Researcher: The target is an Ig-like SoxY domain-containing protein from Hydrogenimonas.

Target sequence: MERRKFIQGITAATIAAPLIPQLLGNRLYAEDEDEIPEELPYEELYKDIVGDEEVKDGQSVMELNIPKQPSSGAAVPIEVTVNLPMEKDNFVTAIYVLTTKNKINHVITANYTPDNGIAYLFVNAKLATKQDVVIIAETNNGEFYKASQYVRAPLGGCG

Starting minibinder: QLTIKVPAGDVEVTLEVPKDDAFVGYEVTFPAKLPDGELLLVKIRIVRDPETDKLRAVPVPAQ

Computed backbone of the complex, before any changes:
Amino acid sequence: MERRKFIQGITAATIAAPLIPQLLGNRLYAEDEDEIPEELPYEELYKDIVGDEEVKDGQSVMELNIPKQPSSGAAVPIEVTVNLPMEKDNFVTAIYVLTTKNKINHVITANYTPDNGIAYLFVNAKLATKQDVVIIAETNNGEFYKASQYVRAPLGGCG
Amino acid sequence: QLTIKVPAGDVEVTLEVPKDDAFVGYEVTFPAKLPDGELLLVKIRIVRDPETDKLRAVPVPAQ
Repeated sequence: MERRKFIQGITAATIAAPLIPQLLGNRLYAEDEDEIPEELPYEELYKDIVGDEEVKDGQSVMELNIPKQPSSGAAVPIEVTVNLPMEKDNFVTAIYVLTTKNKINHVITANYTPDNGIAYLFVNAKLATKQDVVIIAETNNGEFYKASQYVRAPLGGCG
Repeated sequence: QLTIKVPAGDVEVTLEVPKDDAFVGYEVTFPAKLPDGELLLVKIRIVRDPETDKLRAVPVPAQ
């Protein structure tokens, strides 16, 4: 098979030397495991993330931009900004995006360092029905913040 | 669950995505701070690699 193709809109001229084959491939890592997606209810997924820790109200520090009444649940844009520091000793380590009434409620976890500069994430998510979308932010100091938004996505027969 | 590491210059973001075909076609945007302090937004798309039959992320061109 060909080595990585670099024919996206970014020119190959920027990376002639950095395409060295001895890197762990030029592709992004995807771990190969025998796991099956877990169809956890939201409540169990939430507990797996935060455990017994106190969860602070995130409404004052999070900006959620999600359509309130999308015309389809197939690809609902979810934009999140967490207005907390991104400094060496005080930063957001993760943003969790969860649904509450899907078959699979874990949409994505993005893990951050201060070198990301801002705790920001955009993702499209499939919403099976009208439900809350829940965002959790975790810091390197063990703090958790939560915000949610009700989204009136049409019933999951979209297509 | 599938863990995808996305290099962006000297910065790496780790994304954890459920291992499910429903996530193929998702586009994710996240920030990376360049060494000179400028903030770059990186966009990727989740695809199924036909060689390995596994999910992976590919860069999406800006504009």

Modeller: None of these binders has been made or tested; structures and outcomes alike are predictions.

Researcher: Does K5T+P7L+P18W+K33L compromise recognition of the target?

Modeller: Yes, predicted recognition suffers, so the starting design remains the template, our best so far. Binder Pro18 originally rests against target Ile104 and His106, and binder Lys33 pairs backbones with target Asp115. The variant cannot be placed reliably, so contacts cannot explain the loss.

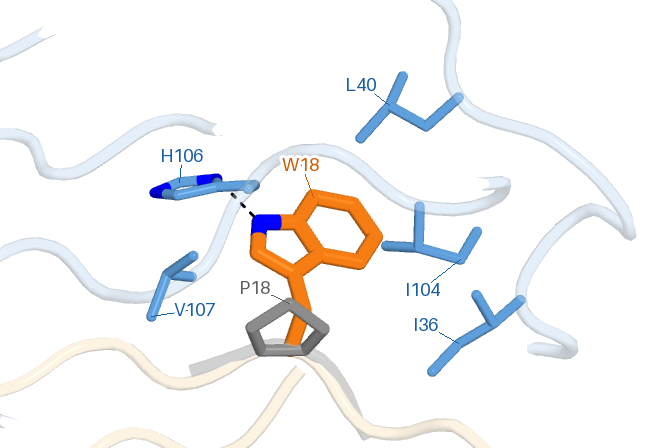
P18W near target Ile104 and His106, with the old side chain gray, the new one orange and target residues blue. Only one of the repeated predictions is pictured each time, with dashes for its possible hydrogen bonds; the description keeps to bonds found in a majority of the models.

Researcher: How does V11R+V13H+E16T+P31Y stack up against the template?

Modeller: Ahead in predicted binding, and it becomes the template. Binder Arg11 adds a salt bridge to target Asp115. His13, replacing a loosely engaged valine, hydrogen-bonds to the target's Asn111 backbone and leans on its Tyr112. Binder Thr16 and Tyr31 preserve backbone bonds. Charge pairing and polar contact plausibly help, though no mutation is isolated.

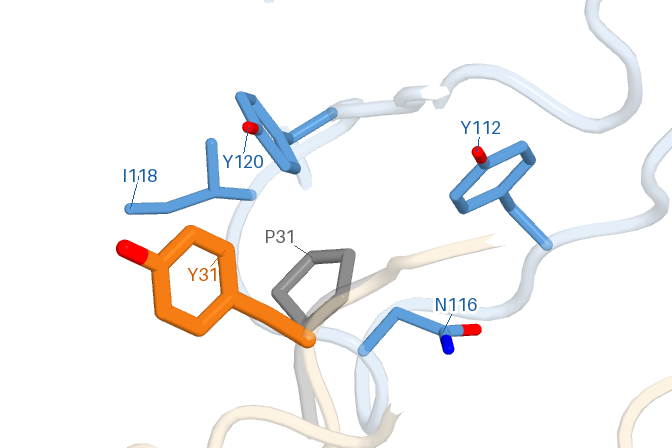
P31Y with target Tyr112, Asn116, Ile118 and Tyr120.

Researcher: Does P7K reduce binding?

Modeller: Yes, it is predicted to, so the template stays. Binder Pro7 touches target Asn26, whereas lysine finds no lasting partner. The binder also shifts, losing its His13 contacts, which may contribute.

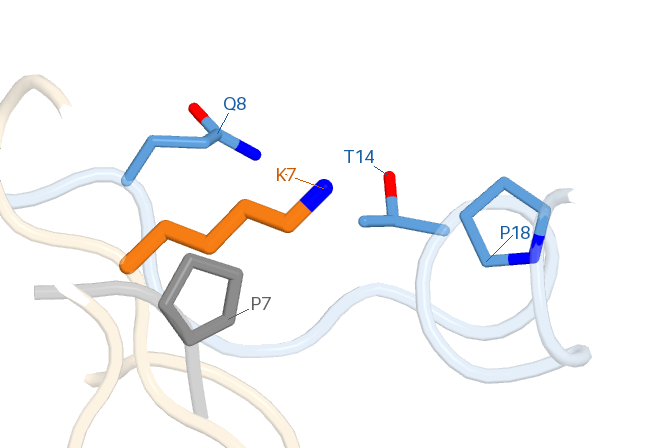
P7K near target Gln8, Thr14 and Pro18, with the old binder overlaid on the new pose.

Researcher: Tell me whether L15H+D20E leaves binding better or worse.

Modeller: Worse, as modelled, and both are dropped. Binder Leu15 nestles against target Ile108 and Ala110, a nonpolar patch that probably suits the more polar histidine poorly; it only grazes the surface. Binder Glu20 still contacts target Ile104, but its share is unresolved.

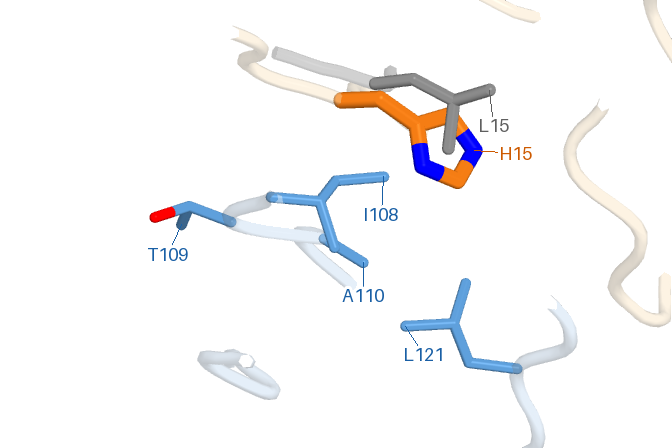
L15H with target Ile108, Thr109 and Ala110.

Researcher: Does A22S+L41Y+V58E lose or gain affinity?

Modeller: It loses predicted affinity and is set aside. Binder Ser22 lacks alanine's backbone bond to target Lys126, binder Tyr41 reaches target Pro18, and binder Glu58 finds no steady partner. The binder's His13 contacts disappear too, so several causes are possible.

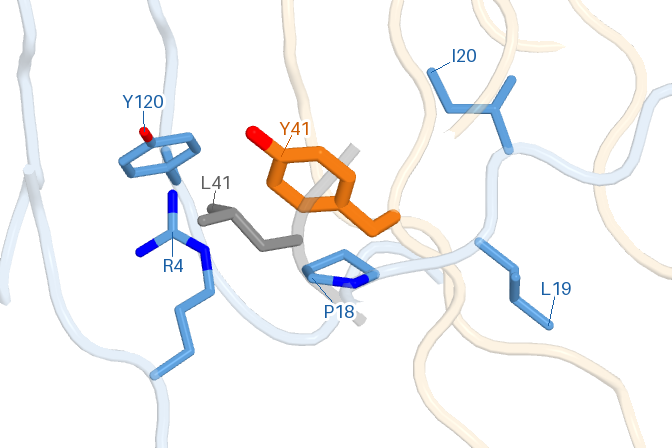
L41Y with target Pro18 and Tyr120.

Researcher: Does T29G bind less well than the template?

Modeller: No, it is predicted to bind better and is kept. Glycine gives up threonine's contact with target Tyr120 but retains backbone pairing with target Phe122. Binder Glu27 gains a backbone bond to target Asn124, so the strand may settle more favorably.

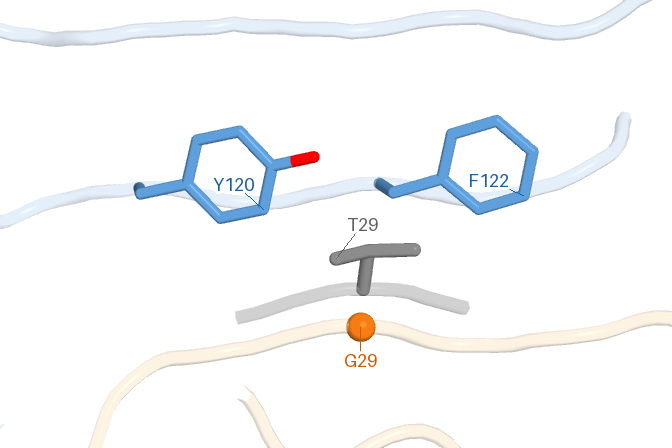
T29G with target Tyr120 and Phe122.

Researcher: Does T14L+F23M+A32M compromise recognition?

Modeller: No, computed recognition improves, and all three carry forward. Binder Leu14 lies against target Asn111 and pairs backbones with it, where threonine hardly engaged. Binder Met23 loosens contact with target Val107, and binder Met32 stays peripheral. Firmer strand pairing is a plausible cause, though untested alone.

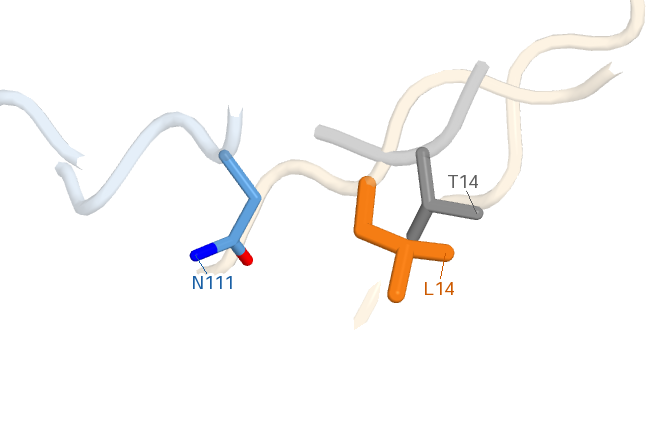
T14L beside target Asn111, with the old binder overlaid on the new pose.

Researcher: How does T3K compare with the template on binding?

Modeller: Roughly level in the prediction, so it is not adopted. Threonine only skims the target, while lysine pairs backbones with target Glu31 and forms a salt bridge with target Asp34. Binder Asp20, however, approaches target Glu38, and repulsion may offset the gain.

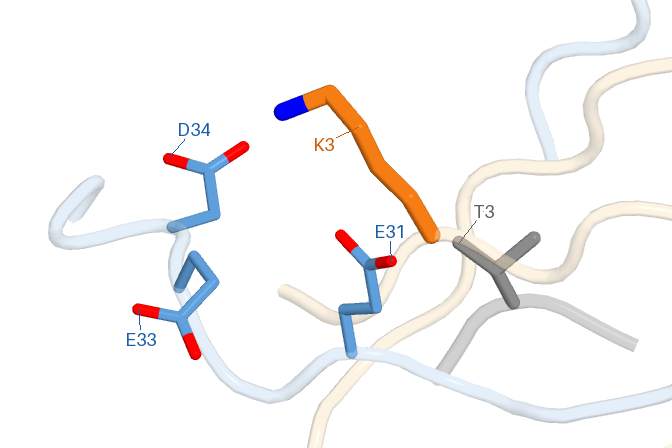
T3K with target Glu31, Glu33 and Asp34.

Researcher: Does P7K, on the current template, reduce binding?

Modeller: No, here it increases predicted binding and is kept. Proline and lysine both lie against target Arg27, so the contacts offer no explanation, although the pose moves. A mutation's effect can reverse when the surrounding sequence changes.

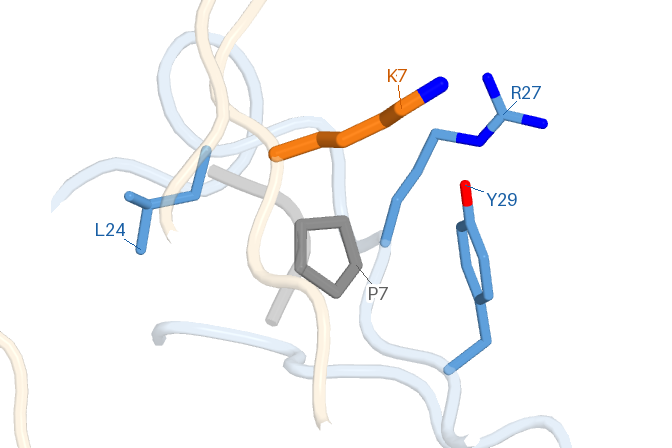
P7K near target Leu24, Arg27 and Tyr29, with the old binder overlaid on the new pose.

Researcher: Does Q1T+G29S+L55N+R56G leave binding better or worse?

Modeller: Far worse, by prediction; the template stands. Binder residue 1 switches its backbone bond from target Glu33 to Glu38, binder Ser29 still pairs with target Phe122, and binder Asn55 and Gly56 merely brush target Ala30. That hardly explains so large a drop. Asparagine and glycine are poor strand formers and might weaken the fold.

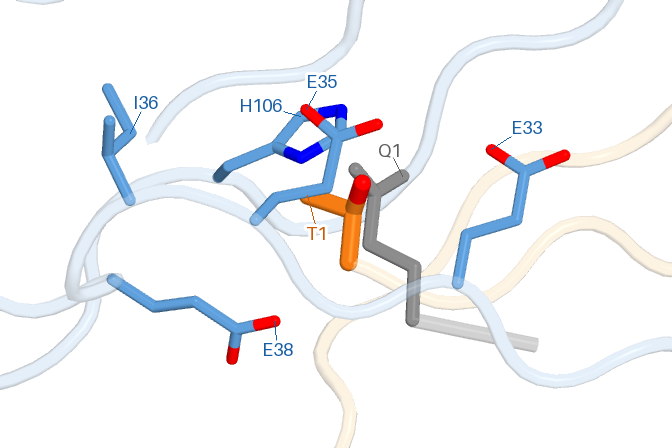
Q1T with target Glu33 and Glu38.

Researcher: Does L2M+K19R+F30M gain or lose affinity?

Modeller: It loses computed affinity and is dropped. Binder Met2 loosens leucine's contact with target Ala30, binder Arg19 preserves the salt bridge to target Asp32, and binder Met30 gains contact with target Tyr112. Meanwhile, binder His13 loses that tyrosine and target Asn111, possibly a poor exchange.

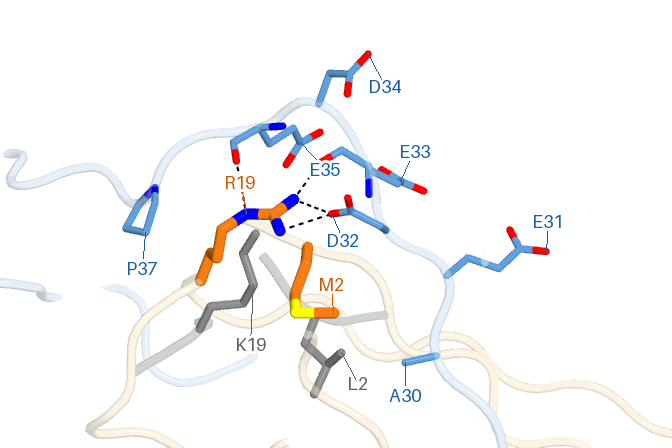
K19R and L2M with target Ala30, Asp32 and Pro37.

Researcher: Does M32H bind less well?

Modeller: Yes, less well in the model, so methionine stays. Either residue only grazes target Asp115 and Asn116. The cost may be indirect, since the binder moves and its His13 again disengages from target Asn111 and Tyr112.

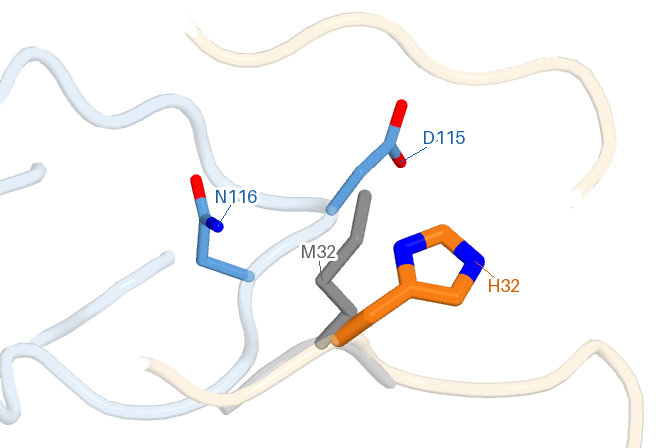
M32H near target Asp115 and Asn116, with the old binder overlaid on the new pose.

Researcher: Does A8F compromise recognition?

Modeller: No, predicted recognition is about the same, and the template is unchanged. Alanine skims target Leu23, and phenylalanine only skims target Leu24 and Arg27. The larger ring apparently finds no pocket to fill.

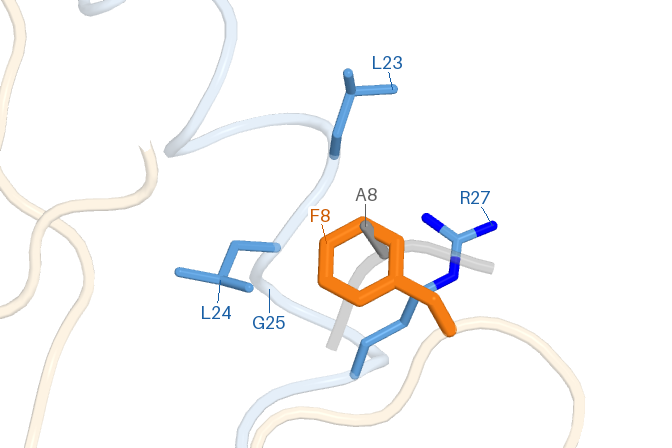
A8F with target Leu23, Leu24 and Arg27.

Researcher: How does K5L+P18L+K19R+M32Q stack up?

Modeller: Behind the template in predicted binding, so none is kept. The binder's Leu5 gains packing on target Tyr29, its Leu18 trades target Ile104 for Pro37 and His106, its Arg19 adds a salt bridge to target Asp34, and its Gln32 bonds to target Asp115. Those gains may be outweighed by losing the binder's His13 contacts and its Leu15 contact with target Ile108.

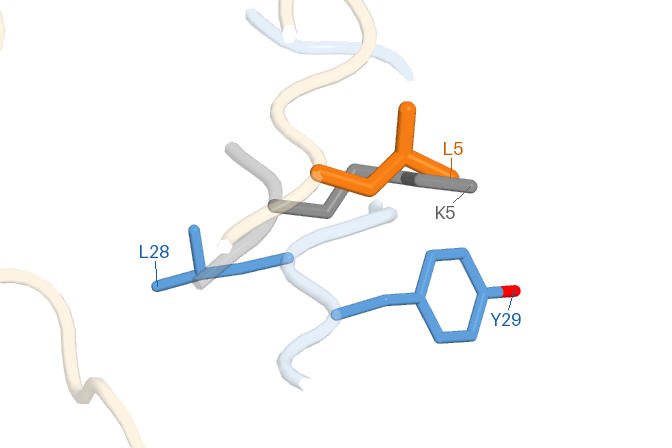
K5L with target Leu28 and Tyr29.

Researcher: Does Q1S+A8V reduce binding?

Modeller: No, predicted binding increases, making this the template. Binder Ser1 bonds through its backbone to target Glu38 instead of Glu33. Binder Val8 meets target Ile10, whereas alanine had little contact. A nonpolar, strand-favoring valine plausibly suits that neighbor, but either mutation could be responsible.

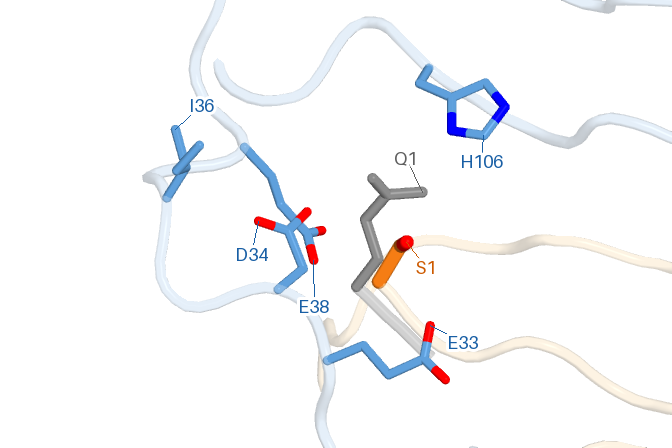
Q1S with target Glu33, Ile36 and Glu38.

Researcher: Tell me whether I4L makes binding better or worse.

Modeller: Neither; modelled binding looks about equal, so isoleucine stays. It lightly touches target Ala13 and Thr14, while leucine rests on target Ala30 in a shifted pose. This suggests the binder's first strand has alternative placements.

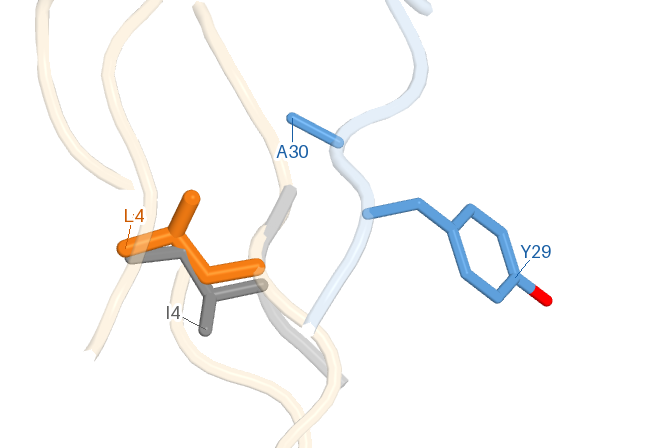
I4L near target Tyr29 and Ala30, with the old binder overlaid on the new pose.

Researcher: Does D20V lose or gain affinity?

Modeller: It loses predicted affinity and is discarded. Binder Asp20 contacts target Ile104 and forms a salt bridge with target Lys126. Valine keeps the former and adds target Pro37, but cannot pair charges, which probably matters more here.

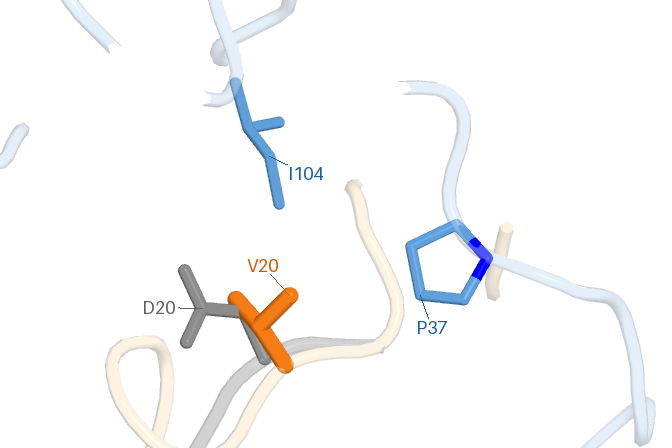
D20V near target Pro37 and Ile104, with the old binder overlaid on the new pose.

Researcher: Does R11V+G29L bind less well?

Modeller: Yes, it is expected to, and the template holds. Binder Val11 forfeits the salt bridge to target Asp115. Binder Leu29 adds packing against target Phe122, but binder Glu27 loses its backbone bonding to target Asn124. Either loss could matter.

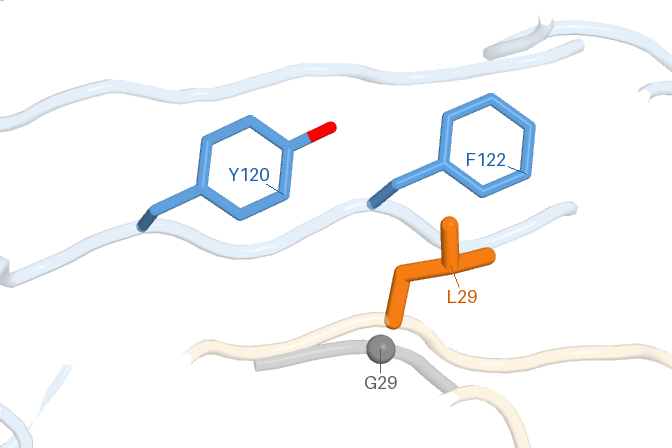
G29L near target Tyr120 and Phe122, with the old binder overlaid on the new pose.

Researcher: Does E27W+G29V compromise recognition?

Modeller: No, predicted recognition is essentially unaffected, and the template stays. Both new side chains lie against target Phe122, valine also meets target Tyr120, and backbone pairing survives. Glycine therefore seems dispensable in this combination, though the added packing brings no net gain.

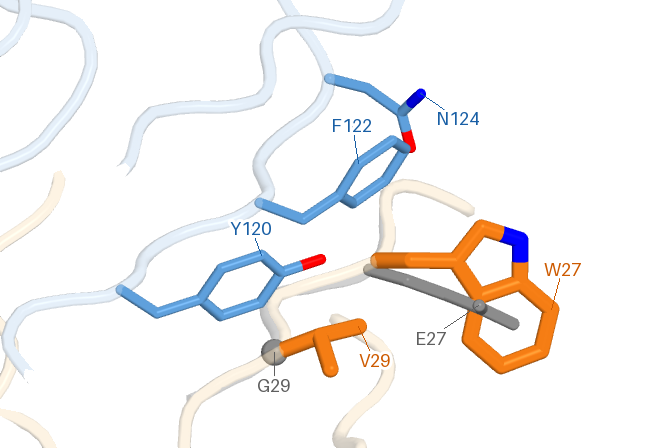
E27W and G29V with target Tyr120, Phe122 and Asn124.

Researcher: Which design is best overall?

Modeller: The one carrying Q1S+P7K+A8V+V11R+V13H+T14L+E16T+F23M+T29G+P31Y+A32M. It is predicted to bind far better than the start, with a confidently modelled interface.

Its sequence: SLTIKVKVGDREHLLTVPKDDAMVGYEVGFYMKLPDGELLLVKIRIVRDPETDKLRAVPVPAQ

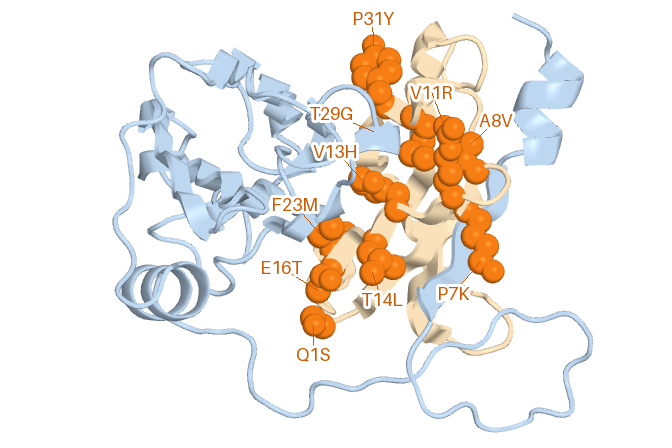
The final complex, with the target pale blue, the binder pale orange and side chains differing from the start as orange spheres.

Researcher: What does this target want from a binder?

Modeller: The predictions favor backbone pairing: binder residues 14 and 16 with target Asn111 and Thr109, and binder residues 27, 29 and 33 with target Asn124, Phe122 and Asp115. The binder's first strand also pairs along target Thr11 to Ile15, though its placement varies between variants.

Among binder side chains, they favor nonpolar Leu15, Val17 and Val28 around target Ile108, positive Arg11 facing target Asp115, negative Asp20 facing target Lys126, and a hydrogen-bonding ring, His13, beside target Asn111 and Tyr112. Glycine is preferred to threonine at binder position 29, though valine is tolerated alongside Trp27.

They argue against removing those charge pairs, making position 15 polar or dislodging His13, although much of that evidence comes from combined mutations. Extra bulk or new contacts alone do not reliably improve predicted binding.